Side chain choices in a minibinder for SigS

The starting design is a 92-residue minibinder that lays three strands and a helix against a mostly helical surface of its target, the RNA polymerase sigma factor SigS from Odoribacteraceae. All structures here are computed, and every verdict on binding comes from a prediction about the interface, with nothing measured.

Target sequence: MTEERGEYIRFLNGEVLVFKHFFKEHFPKFFAFTSRFIDDSYVREDIVQETFIIVWSRHLKMFDSEVALQAFIYRTLRNKCLDYIRHEKIKERYSSEYSKERETSDYLMQAIIDEESRFLIHKAIKSLTPQVQAVIKLHLEGKKNKEIAEEMGISETTVKFHKSIAYKELNKSLGHLFLMIIMLS

Starting binder sequence: MEEDLREIDRIIKELEEMVEAGEVELYFFDFIPAPDPDEKAPGVVLAVDKNDNEVKVYELDMPNEAFEILKEKLKPVFKVLFRNMWRDMQNQ

This is the structural model for those sequences.
Amino acid sequence: MTEERGEYIRFLNGEVLVFKHFFKEHFPKFFAFTSRFIDDSYVREDIVQETFIIVWSRHLKMFDSEVALQAFIYRTLRNKCLDYIRHEKIKERYSSEYSKERETSDYLMQAIIDEESRFLIHKAIKSLTPQVQAVIKLHLEGKKNKEIAEEMGISETTVKFHKSIAYKELNKSLGHLFLMIIMLS
Amino acid sequence: MEEDLREIDRIIKELEEMVEAGEVELYFFDFIPAPDPDEKAPGVVLAVDKNDNEVKVYELDMPNEAFEILKEKLKPVFKVLFRNMWRDMQNQ
């Protein structure tokens, strides 16, 4: 019991220092990223704080690599920024363009907002064979196995096989938590 | 549980005082949940200063529910520390 606690405390000490150094190294770019959505620096600060609280709560050991951790942070920042924008639009109720911009805004926000995540994902995807690449790209566009099979002229069984290869290879390069967020969303 | 809540309040007050005195730059908290919610689980709060020195360790034995309460009460402390680190970096 006491020996197990001593080892655990030493592990936590290492986690604190890694978190501290990661925060100091990367905070400026995460804070800057939020300016794509929000002008108010206090709101942006709060969103970055809440995101780091989530990382703090998960412990760094849950991320297989710094790439996976940064991807998780950017996705979380994007979602929190979009949630804030959505709440501000609800408060303004009198906007006549609310429903008309929904589809276009979501597409542009996802394409622009996830730029760092898209870069990391696209880099990892480029290391896959062409068939596996094609399957994953169509999956990320929201297509189901049947639709992918039809578009590629292959069986659904072959689509599932290619997905299993992609999951295995992307886990090596992006880490299991980030892969789970991307592939199972 | 009342004793656990008093211990939590004591820990929070002590940390807040150390933060105000500039003695703590960051803390970390974790616990290993017990399978039975009525059993006590081990947990730790560890605080470090600007030079990466360990300045405080709280070794705790509490029910899972008490640790969830501690976690929520620690968030405002973390927010203050986050702002302190952020402002130090911006003022350099």

The binder's first strand runs from target K20 and K24 across V16 and W56 to Y8 and H59. Its other strands and nearby loops follow the target's helical residues from R5 to K20, mixing hydrophobic contacts with hydrogen bonds and salt bridges. The binder's second helix sets F78, F82, M85, W86 and M89 against an aromatic-rich surface that includes target F19, F23, F27, F31, F52 and W56. Each variant is made from, and compared with, the working design, meaning the best one so far. All mutations are in the binder.

1. Q: Loop residue D49 hydrogen bonds to target K20 through its backbone. What does D49Y do? A: Predicted binding is much weaker, and the variant cannot be placed reliably on the target. Tyrosine could in principle make the same backbone bond, so the cause may lie in the loop itself. Aspartate often stabilizes tight turns, a job that a bulky ring may do poorly. D49 stays.

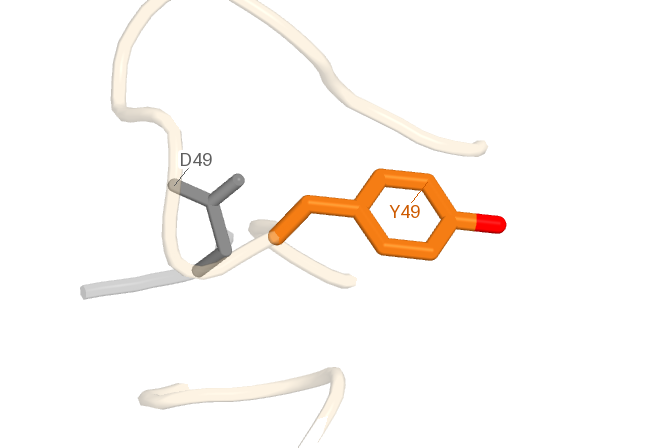
D49Y is laid onto the earlier design's pose, with the old side chain gray and the new one orange; target residues, blue in the close-ups, are too distant to appear here. The close-ups each come from a single predicted structure, whose polar contacts are dashed; the text follows the consensus of the predictions, so the two can differ.

2. Q: On the second helix, W86 rests against target F27, F31 and E45. How does W86R fare? A: The mutation is predicted to be damaging, and no dependable bound arrangement emerges. Although arginine might pair with target E45, it probably covers the neighboring phenylalanines less well than an aromatic ring does. The working design keeps W86.

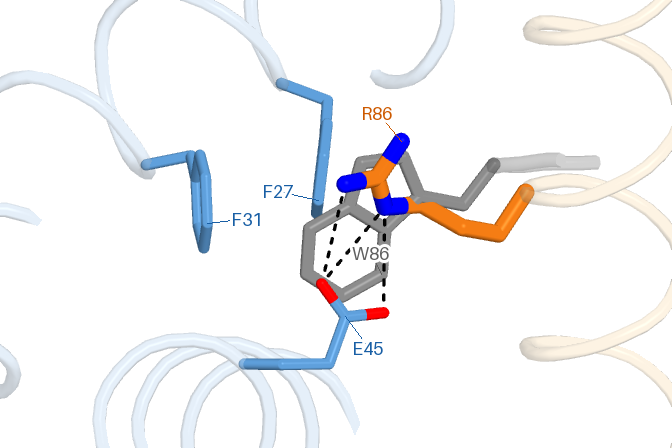
W86R is shown with target F27, F31 and E45.

3. Q: K50 sits in a loop and only grazes target K20. What follows from K50R, which keeps the positive charge? A: Predicted binding is weaker, so lysine stays. The model leaves the binder's placement uncertain, and the marginal contact of the original residue does not explain the loss.

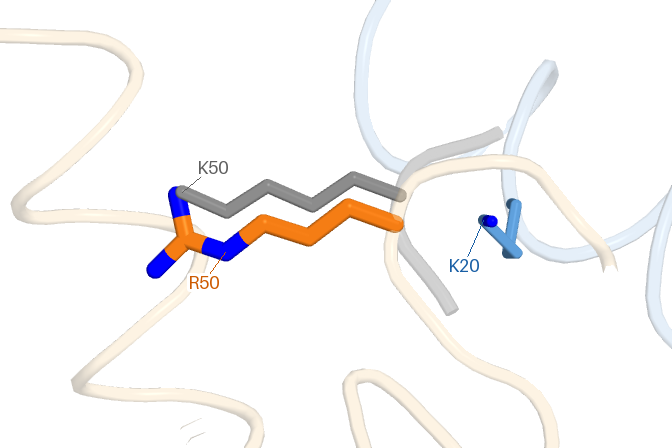
K50R appears beside target K20.

4. Q: F78, on the second helix, lies against target F19, I53 and W56. What happens with F78D? A: This is predicted to be severely damaging, and the model finds no convincing way to seat the binder. Aspartate would bring a charge into a hydrophobic patch, likely shedding water without a polar partner to compensate. The mutation is dropped.

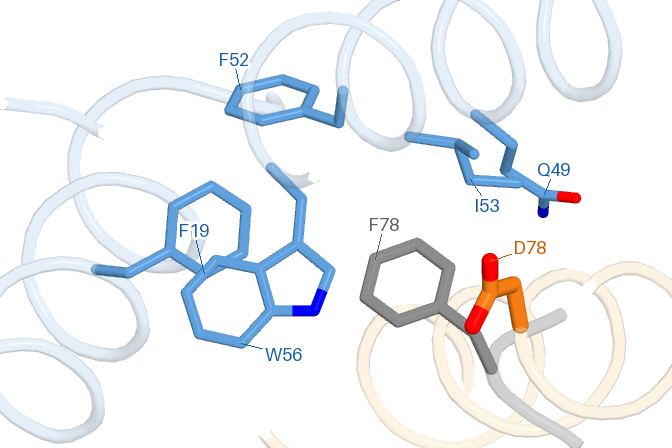
F78D is shown among target F19, Q49, F52, I53 and W56.

5. Q: In the first strand, F28 contacts target E15, V16, W56 and H59. What is the effect of F28G? A: Predicted binding is much stronger, and F28G enters the working design. Glycine only brushes target L12, V16 and W56, but farther along the strand, binder I32 now meets target Y8. The ring may have been propping the strand away from the surface, or glycine's flexibility may let the backbone settle more comfortably. A side chain can touch plenty of the target and still be a poor fit.

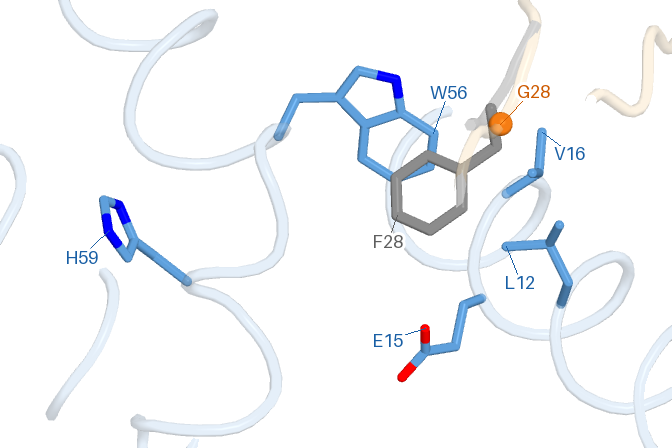
F28G is shown with target L12, E15, V16, W56 and H59.

6. Q: Next door, Y27 now makes a backbone hydrogen bond to target W56. How does Y27V compare? A: It is predicted to be highly advantageous and is carried forward with F28G. The bond to target W56 remains. Elsewhere, binder F31 gains a backbone hydrogen bond to target Y8, binder L46 reaches target L12, and binder K79 forms a salt bridge with target D46, while binder F82 leaves target Q49. Valine is compact and favors strand geometry, so it plausibly helps the surrounding backbone line up with the target.

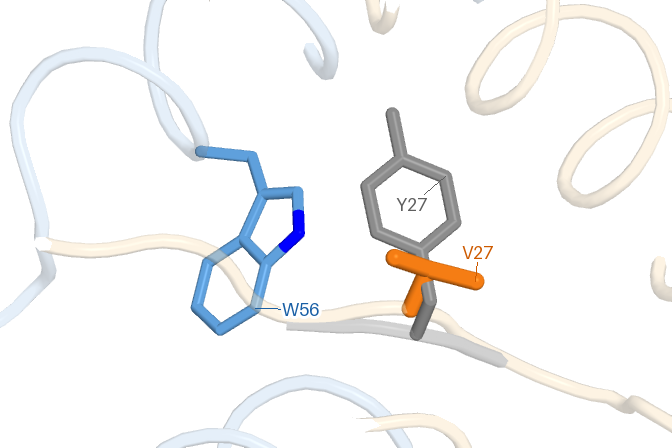
Y27V appears next to target W56.

7. Q: V48, in the second strand, nestles against target V16 and L17. What does V48Y bring? A: The result is much weaker predicted binding, and V48 is retained. Tyrosine contacts a different spot, target G6 and E7, and hydrogen bonds to the latter. Binder L26 trades target V16 and K20 for E7, binder E25 loses its packing against target K20, and binder K71 meets target S57. The ring is probably too large for valine's place and forces the interface to rearrange.

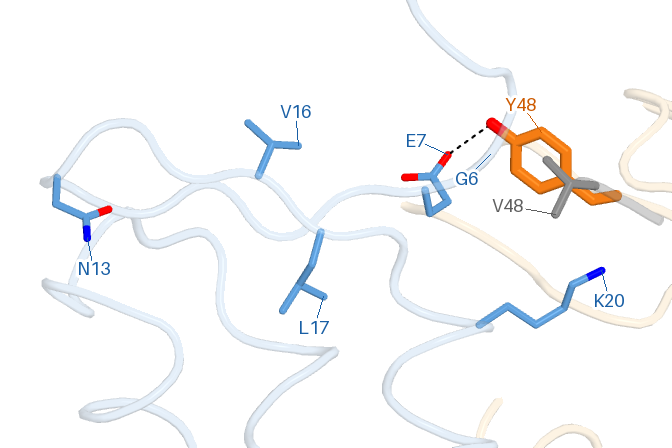
V48Y is shown with target G6, E7, N13, V16, L17 and K20.

8. Q: First-strand L26 touches target V16, F19 and K20. Where does L26F leave the design? A: Predicted binding weakens, and leucine stays. Phenylalanine reaches the same target residues, and new contacts appear elsewhere, including a hydrogen bond from binder D52 to target H21. However, binder F31 loses its backbone bond to target Y8, and binder E25 and F82 lose packing against target K20 and W56, respectively. The larger, stiffer side chain may nudge its surroundings into a poorer fit.

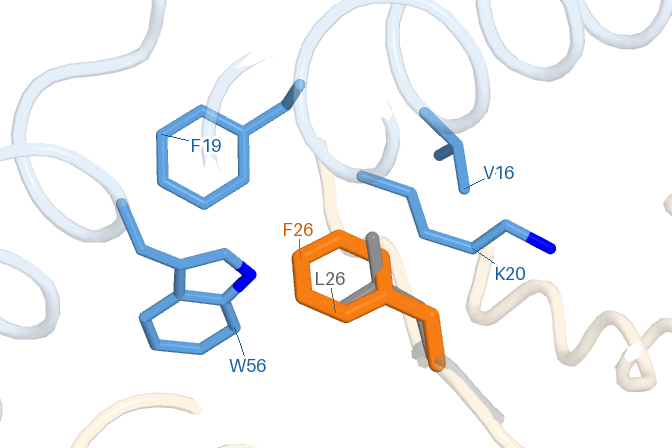
L26F is shown against target V16, F19, K20 and W56.

9. Q: R87, on the second helix, forms a salt bridge with target E45. What comes of R87Q? A: The mutation is predicted to be tolerated, with no real gain, so R87 remains. Glutamine makes no lasting contact with the target. That suggests the bridge contributes little, as is common when water competes for the charged groups.

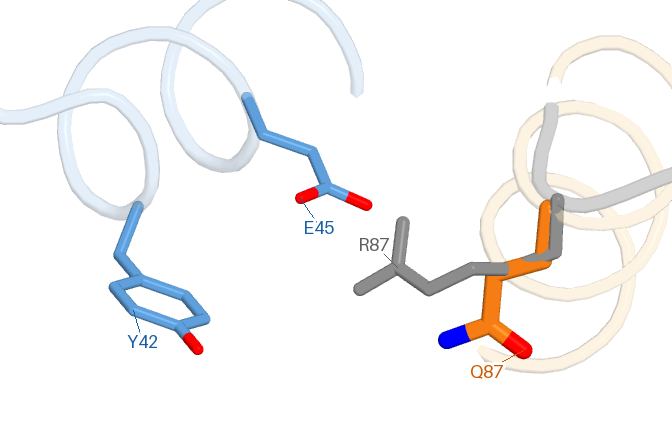
R87Q appears with target Y42 and E45.

10. Q: In the second strand, L46 leans on target L12 and N13. How does L46Y turn out? A: Predicted binding is far weaker, and the variant is set aside. Tyrosine keeps those neighbors, adds target I9 and hydrogen bonds to target N13, while binder E54 loses its own bond to that residue. These contacts hardly account for so large a drop, though crowding by the ring is one possibility.

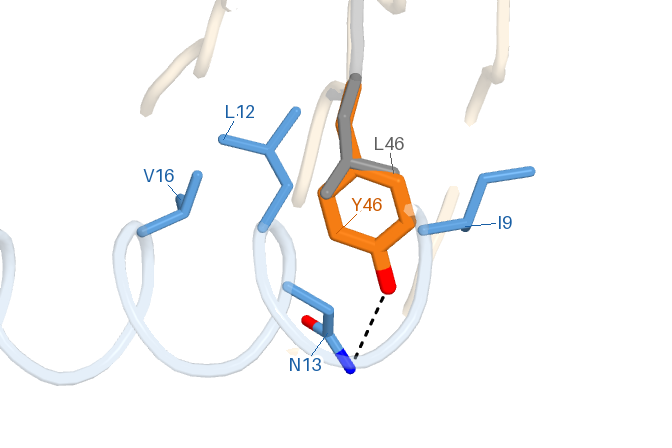
L46Y is shown with target I9, L12, N13 and V16.

11. Q: In the current working design, F78 on the second helix rests on target W56. What does F78V do? A: Predicted binding is stronger, and F78V joins Y27V/F28G. Valine touches target I53 as well as W56, and binder F29 and L74 also close in on that tryptophan. Binder K79 moves from target I53 to Q49, while binder F82 and M89 give up target W56 and F23, respectively. Taken with F78D, this suggests that the site suits a nonpolar residue, and that a compact one lets its neighbors approach.

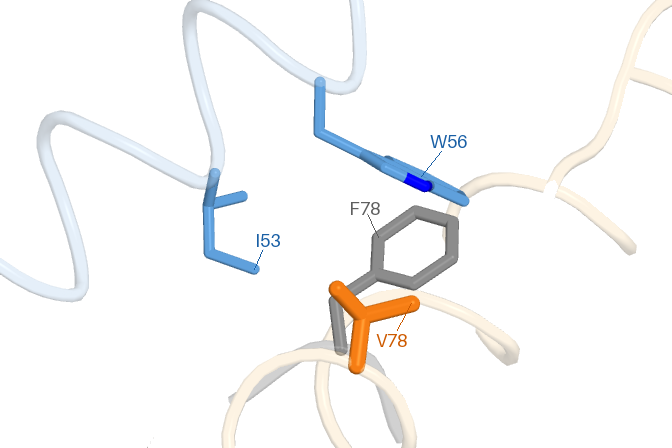
F78V appears beside target I53 and W56.

12. Q: Third-strand E59 lies along target R5 and I9 and forms a salt bridge with the arginine. What is the effect of E59I? A: Predicted binding is about the same, and E59 is kept. Isoleucine cannot form the bridge but still touches target R5 and I9, and binder L46 picks up target V16. Nonpolar contact may make up for the missing charge pair.

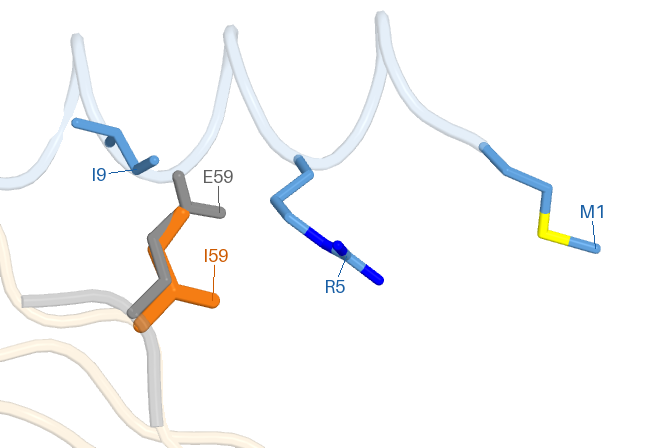
E59I is shown with target M1, R5 and I9.

13. Q: L60, also in the third strand, has just a glancing contact with target R5. How does L60D fare? A: It is predicted to be very damaging and is not adopted. Aspartate has no consistent target partner, and the binder shifts position. Binder L26 leaves target V16 and F19, and binder E25 loses its salt bridge with target K24, although new contacts form, including a bridge from binder E54 to target R5. Since neighboring side chains in a strand point opposite ways, L60 may face the binder's own core, where a charge would disturb the fold.

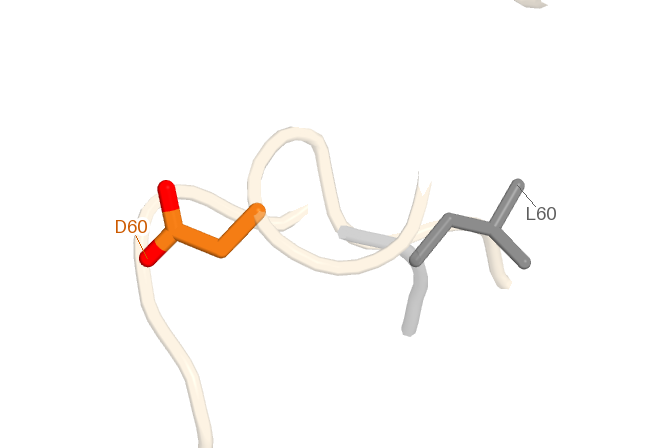
L60D is shown with the old binder laid onto the new pose and no target residue near enough to draw.

14. Q: W86, on the second helix, now covers target F27, P28, F31 and E45. What happens with W86F? A: The swap is predicted to be tolerated, leaving the working design as it is. Phenylalanine retains target F27, F31 and E45, though not P28. Alongside W86R, this implies that a hydrophobic ring matters more here than tryptophan's full size.

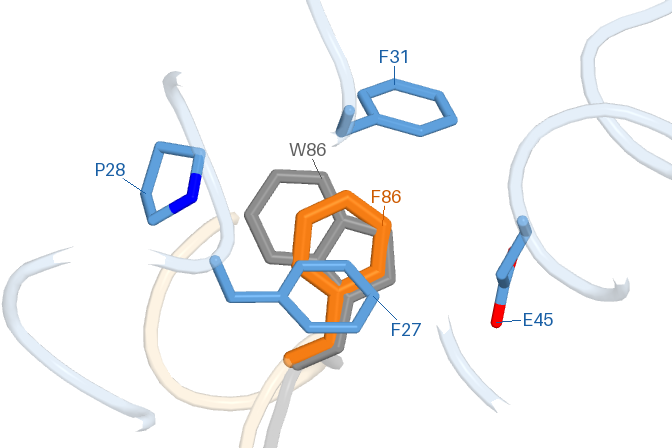
W86F is shown against target F27, P28, F31 and E45.

15. Q: Loop residue K50 still just skims target K20. What does K50M do? A: There is essentially no change in predicted binding, and K50 stays. Methionine makes similarly faint contact. Binder M89 regains target F23, while binder V48 loses target L17 and binder D49 loses its backbone bond to target K20. Neither that bond nor the charge at position 50 seems essential, and the result for K50R, made in the starting design, remains unexplained.

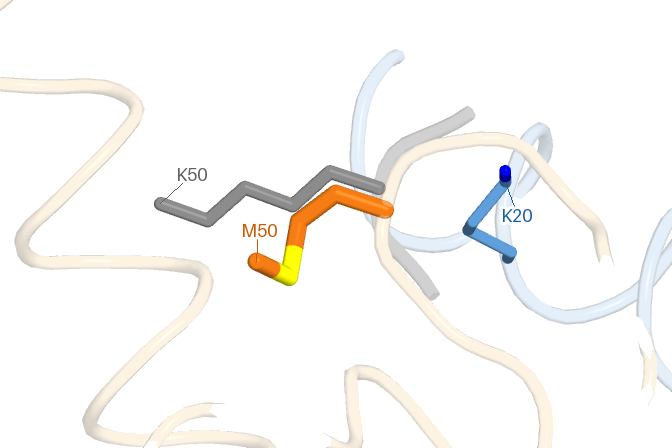
K50M appears beside target K20.

16. Q: E54, in a loop, hydrogen bonds to target N13. How does E54I compare? A: Predicted binding holds about level, so the mutation is not carried forward. Isoleucine rests against target N13 without the hydrogen bond, and simple packing apparently serves as well. This also makes the loss of that bond an unlikely sole cause of the L46Y result.

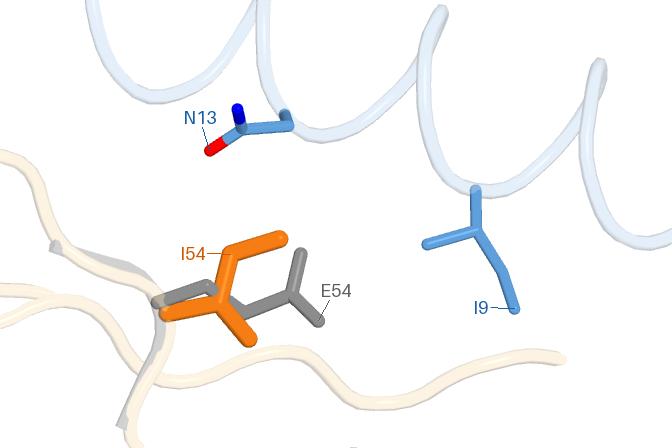
E54I is shown with target I9 and N13.

The best design overall is Y27V/F28G/F78V. Its predicted binding is much stronger than that of the starting design, and its interface is modelled with confidence.

Final binder sequence: MEEDLREIDRIIKELEEMVEAGEVELVGFDFIPAPDPDEKAPGVVLAVDKNDNEVKVYELDMPNEAFEILKEKLKPVVKVLFRNMWRDMQNQ

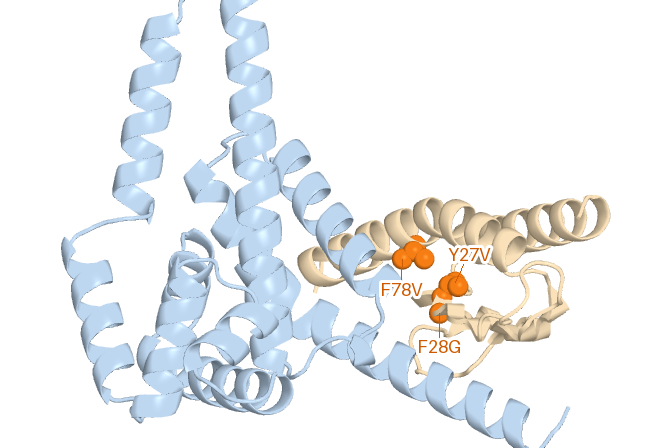
The whole final complex shows the target in pale blue and the binder in pale orange, with orange spheres for the side chains that differ from the start.

What this target wants, according to the predictions, is a close fit around its Y8 and W56. They favor valine at binder position 27 and glycine at 28, in a strand whose backbone hydrogen bonds to target Y8, W56 and H59. At binder position 78 they favor a compact nonpolar side chain against target I53 and W56. Farther along that helix, binder F82, M85 and M89 cover the target's aromatic-rich surface, and either tryptophan or phenylalanine serves at 86. Aliphatic residues suit binder positions 26, 46 and 48, which face the target from L12 to K20.

The predictions argue against enlarging those aliphatic residues into rings, placing aspartate at binder position 78, or placing arginine at 86 or 50. They also favor keeping binder D49 and L60, which may support the binder's own shape. The polar contacts of binder E54, E59 and R87 are more forgiving, since each can be given up individually with little change in predicted binding.